# Editing a minibinder against an Alteromonadales lipoprotein

The binder covered a largely helical surface of an Alteromonadales lipoprotein, where aromatic and aliphatic side chains lay among charged ones, bordered by strands and loops. All structures and changes in binding described here were computed, and none was checked by measurement.

Target sequence (possibly one domain of the protein): MKHLTIVVLTVTLFGCASGQLDLYNAEGKKVGECTAGYDWHPYGVKDSVDWLLNWCAQQAIAQGMEVARVSEPAILQKDYSYPKPTAADYWTKKSSKAAFHANIITETEYGYILADIENQFYLRNVDAQKQLEQGEISEQDYRQLLEESALIFYGD

Starting 94-residue minibinder: MKKRRRRVMVAAKIDADGNETVRYSRDLDPELEAKAEAAVAKVYERIKDRGKNVRFPAIMYVDDDDLDENPIFAMQDEDTGSITFFFAQREDID

The two are predicted to dock like this:
């Protein structure tokens, strides 16, 4: 019968990607999962997902967990390196986009760069929030850290 | 009179009981605040069903066209079940 409206909505999400790795403790019990996903990402989205899954898995492995063997084992074996920017010490969203469209970096490198700087953005903000919650900084200092974090990430 | 687009950071936390705390990197006008709160609600609806199966580490959710230049990054604290979001919103453009 009919679900034509549902099909149209599915098509509008065509550009998304996601992935998951299951995490197990030393006794073989599932204790968590690494997940990454994008609702929309114009270029390198699968590369960005792989980068995040690998980062998460490496954190879990360092804590003594194991990643499910039925997952994409190639994710842990890929070379995630990417070039450094020429004119600055670090990539931003603005500079990486410009470099990609200028063909200075590949789509795969762009995906890795975006995932890395997005992850750094998140980690800085989480750390700032923990400092605020622990009473180590003021609300005004927290606001300043968030603005600085956005400047570092976006490159405006 | 001409306004330049600039970003304000939105930090939201929703605990296991549904209590919401939203902080901004600066004061917002009501229209931008409403847009930010709508974005928080949209992200929460996308990830609340996944919260019980999600452990550290990162969860990446990139939302619709209004936020495609300003990705939303969310994670659930495995100890408390709280969900924390960070993203930026652009101000109006002239």

Each step made replacements in the template, the best design so far, and was judged against it.

## Step 1: K13→L/R46→P

Predicted binding was sharply reduced by K13→L/R46→P. Binder K13, in the first strand, and R46, in the helix, had formed salt bridges with target E133 and D39. Neither new residue could pair with an acid, and proline may also have disturbed the helix. No reliable binding pose emerged.

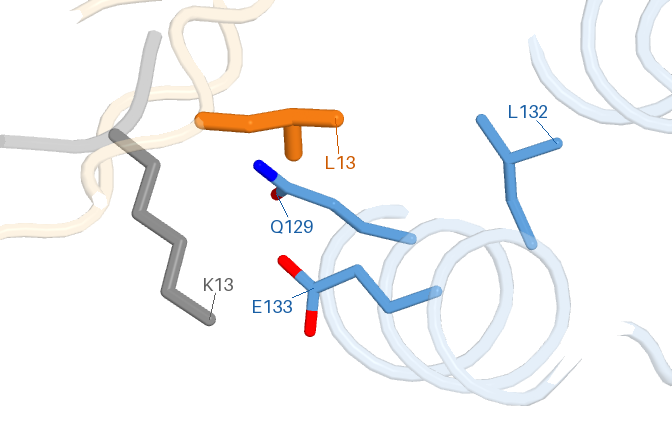
K13→L near target Q129, L132 and E133, with the old side chain gray, the new one orange and target residues blue. Each close-up shows one of several predicted models, with close polar atoms joined by dashes; the text follows the consensus of the predictions, so the two can differ.

## Step 2: R26→N/P57→F

The loop replacements R26→N/P57→F were predicted to be harmful. The binder took a different pose, with position 57 leaving target W55 and C56 for F121, Y122 and N125, perhaps because the larger ring needed another site. Binder position 26 only grazed the target either way.

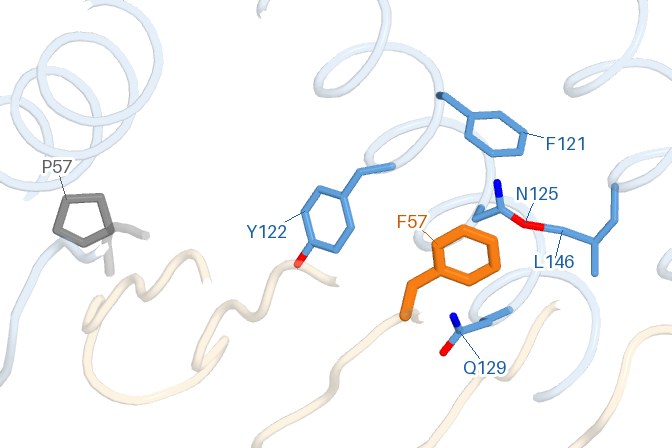
P57→F near target F121, Y122 and N125, with the old binder laid onto the new pose.

## Step 3: M9→L/P71→D

M9→L/P71→D left predicted binding essentially unchanged. In the first strand, leucine kept methionine's contacts with target F121 and L146 but lost A150. Loop position 71 traded packing on target F153 for a salt bridge with K93, while binder F73 took over F153. Gains and losses apparently balanced, and the starting design remained the template.

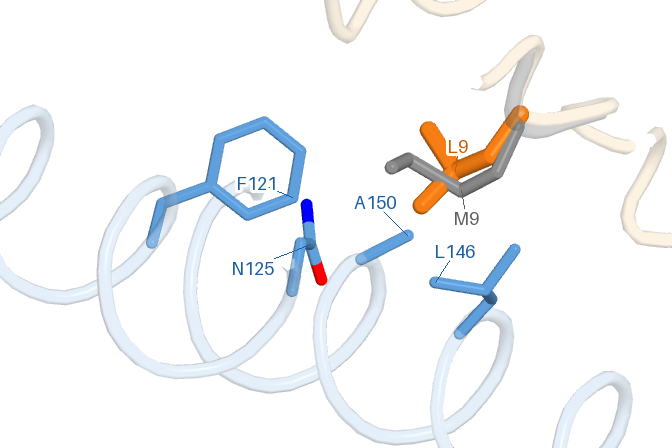
M9→L among target F121, L146 and A150.

## Step 4: I59→P/M75→Y

With I59→P/M75→Y, the modelled interface improved, and this became the template. In the third strand, tyrosine lay against target Y122 as methionine had, possibly offering it a broader surface. Binder I59 had only brushed target T35, and proline made no lasting contact, though it may have stiffened the loop. The pose shifted and binder S25 reached target L146, but neither replacement could be credited alone.

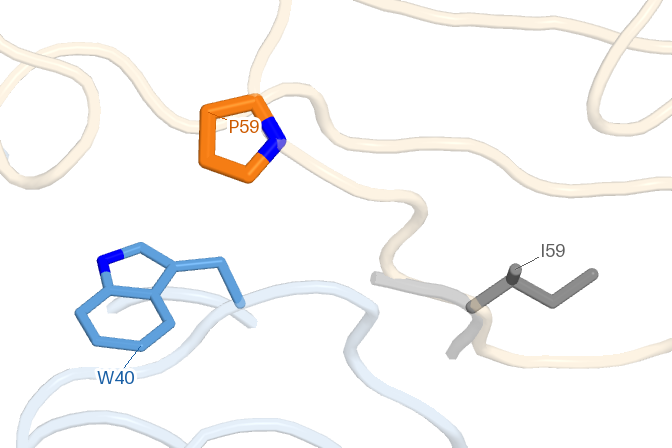
I59→P near target W40, with the old binder laid onto the new pose.

## Step 5: A58→H/F73→W

The modelled interface deteriorated with A58→H/F73→W. In the binder's loops, histidine gained a hydrogen bond to the backbone of target G37, while tryptophan kept E118 and F121 but swapped F153 for Y122. Elsewhere, binder R23 lost target E139 and Y142, and binder Y24 lost its backbone hydrogen bond to R143. Those distant losses may have outweighed the gains.

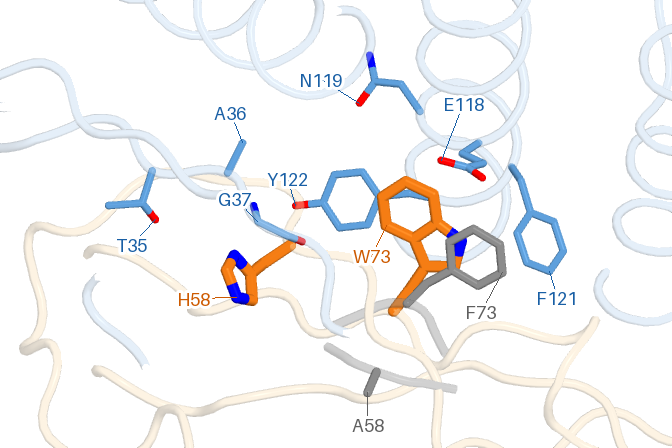
A58→H/F73→W near target G37, E118, F121 and Y122.

## Step 6: G51→F/F86→L

G51→F/F86→L was predicted to be harmless, though no gain. Binder loop position 51 stayed clear of the target. In the fourth strand, position 86 moved from target N125 and V126 to F121 and L146 as the pose shifted. Binder I72 picked up target F121, F153 and Y154, plausibly making up for packing lost by binder P71, F73 and A88.

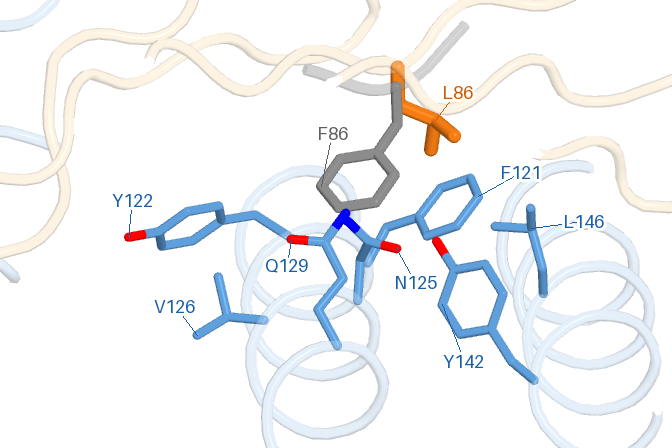
F86→L among target F121, N125, V126 and L146.

## Step 7: K13→L/F86→K

Predicted binding fell steeply with K13→L/F86→K, and the binder could not be placed with confidence. Its salt bridge to target E133 was again removed, while a charge replaced the ring that had rested on target N125 and V126. Both designs carrying L13 had fared badly, which suggested that the lysine mattered without proving it.

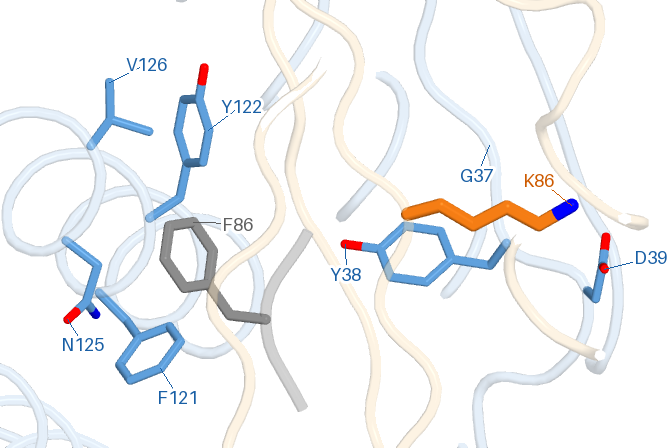
F86→K near target F121, Y122, N125 and V126, with the variant laid onto the earlier design's pose.

## Step 8: E69→Q/F86→Y

E69→Q/F86→Y was predicted to be very harmful. Loop residue E69 had only skimmed target K93 and K97, whereas glutamine packed on W40 and formed a backbone hydrogen bond to K93. Tyrosine kept target N125 and V126 and added a hydrogen bond to Q129. Binder S25 lost target L146, but the contacts hardly explained so large a drop.

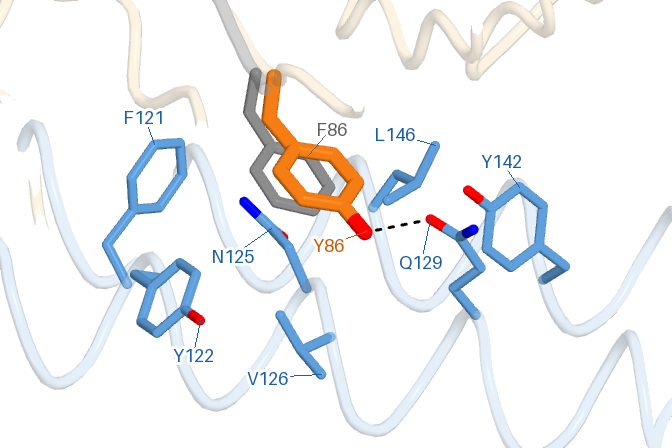
F86→Y near target N125, V126 and Q129.

## Step 9: P57→G/F73→L

Predicted binding was about the same after P57→G/F73→L. Binder position 57 had no steady contact in this template, with either residue. Leucine at 73 kept target E118 and exchanged F121 and F153 for Y122, suggesting that an aromatic ring was dispensable there. The template was retained.

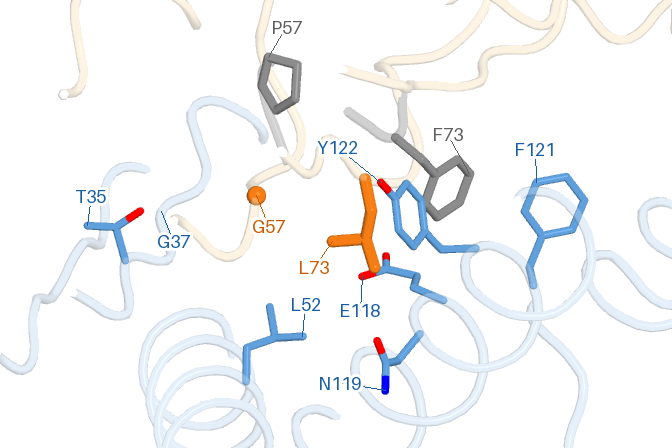
P57→G/F73→L near target L52, E118, F121 and Y122.

## Step 10: R23→Y/F56→A

The modelled interface deteriorated badly with R23→Y/F56→A, leaving no dependable pose. In the second strand, binder R23 had packed against target L132 and Y142 while pairing with E139, a dual role that uncharged tyrosine could not fill. Binder F56 had lacked steady contact in this template, making arginine's loss the likelier cause, although F56 could have supported its own loop.

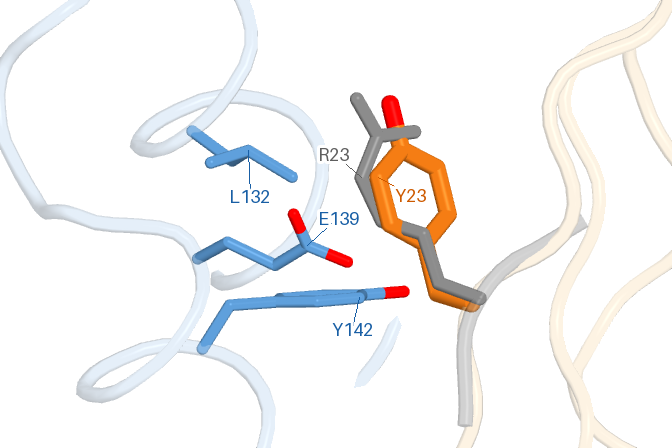
R23→Y beside target L132, E139 and Y142.

## Step 11: M9→E/F73→N

M9→E/F73→N greatly reduced predicted binding. As the pose shifted, glutamate kept only target L146 from methionine's patch, losing F121 and A150. Asparagine gave up target E118, F121 and F153 and scarcely reached Y122. A charge probably suited the nonpolar patch poorly, and asparagine may have been too short.

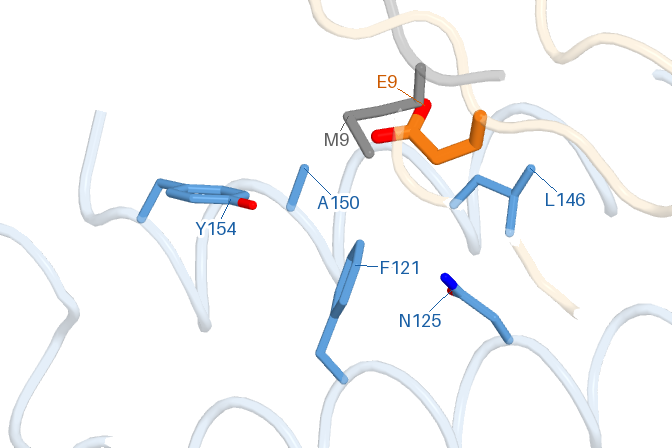
M9→E among target F121, L146 and A150.

## Step 12: S25→A/P59→W

The loop pair S25→A/P59→W was predicted to do substantial harm. Serine had packed on target L146 and E147 and hydrogen-bonded to E147, while alanine made only a backbone hydrogen bond to R143. Tryptophan reached target S18 and G37, which proline had not. The binder shifted and gained contacts on that side, but its R23 lost target E139 and Y142 and its P71 lost F153, apparently a poor exchange.

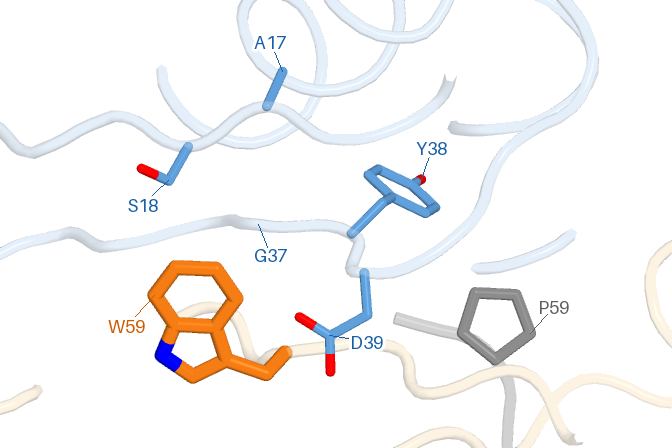
P59→W near target S18 and G37, with the old binder laid onto the new pose.

## Step 13: P71→L/T84→Q

Predicted binding was reduced by P71→L/T84→Q. Leucine kept the loop's contact with target F153 and added E118, while position 84, in the fourth strand, remained just within reach of target Q129. These contacts did not account for the decline.

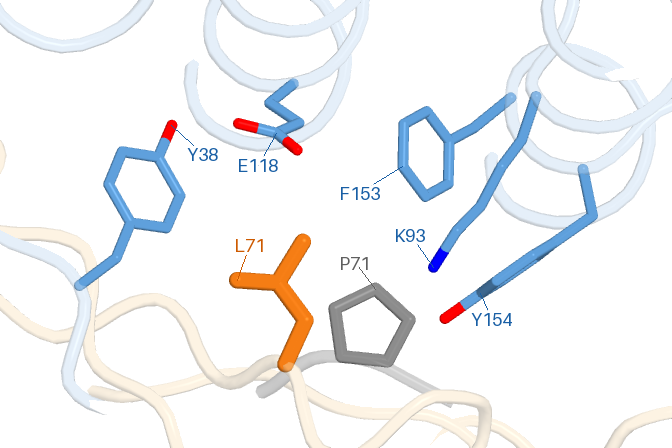
P71→L near target E118 and F153.

## Step 14: A11→S/F73→R

A11→S/F73→R was predicted to be helpful and became the template. In the first strand, alanine had only grazed target Y142 and L146, whereas serine hydrogen-bonded to Y142. Arginine left target E118, F121 and F153 to pack on Y122 and hydrogen-bond to N119, a combination that its long chain and polar tip seemed to suit. Binder P59 also gained target L52, and binder Y61 bonded to K93. The two replacements' contributions could not be separated.

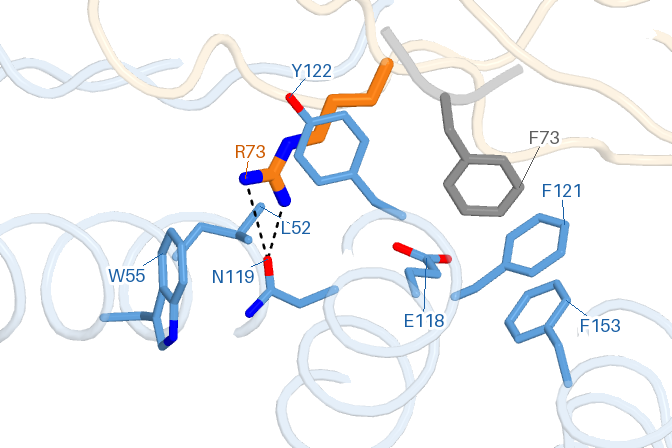
F73→R among target E118, N119, F121, Y122 and F153.

## Step 15: E20→I/E69→D

With E20→I/E69→D, the modelled interface deteriorated. Binder position 20, in the second strand, stayed away from the target. Aspartate at 69 turned glancing contacts into a salt bridge and a backbone hydrogen bond with target K93, so the contacts did not explain the loss.

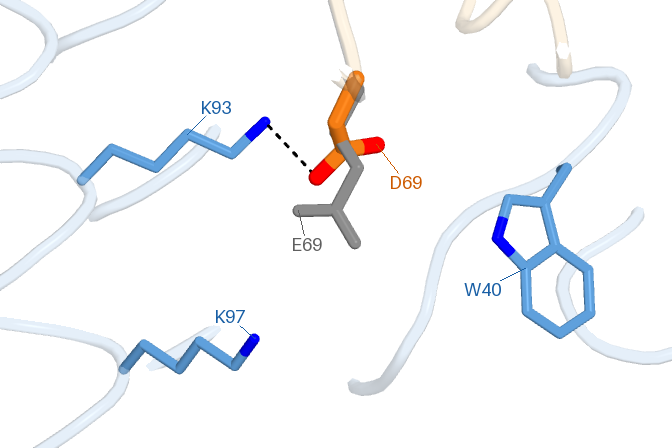
E69→D near target W40, K93 and K97.

## What this target wants from a binder

The best design came from step 14 and carried A11→S/I59→P/F73→R/M75→Y. Its interface was modelled with confidence, and its predicted binding was far better than at the start.

Final sequence: MKKRRRRVMVSAKIDADGNETVRYSRDLDPELEAKAEAAVAKVYERIKDRGKNVRFPAPMYVDDDDLDENPIRAYQDEDTGSITFFFAQREDID

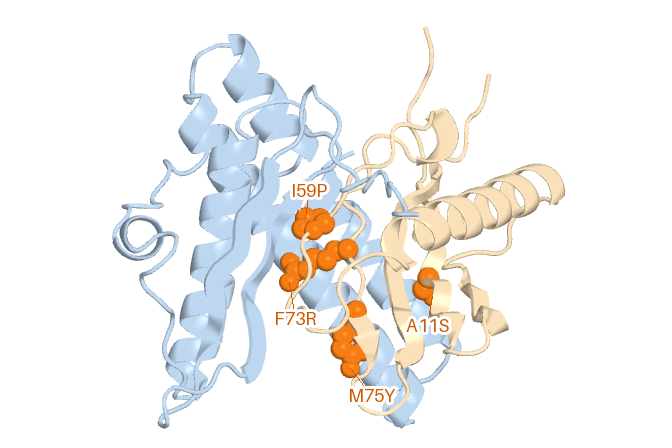
The final complex, with the target pale blue, the binder pale orange and side chains that differ from the start as orange spheres.

The predictions favored a nonpolar center: methionine or leucine at binder position 9 against target F121 and L146, phenylalanine or leucine at 86, P71 on target F153 and Y75 on target Y122. Around it, they favored keeping binder K13, R23 and R46 opposite target E133, E139 and D39. The best design also paired a small hydroxyl at 11 with target Y142 and a long polar side chain at 73 with target N119, while its P59 rested on target L52.

Designs fared worse in the predictions when they put a charge at binder position 9 or 86, removed those basic residues, or placed bulky rings at 57 to 59, though each change came with a partner. New contacts alone were no guarantee, especially when binder R23 lost its hold on the target.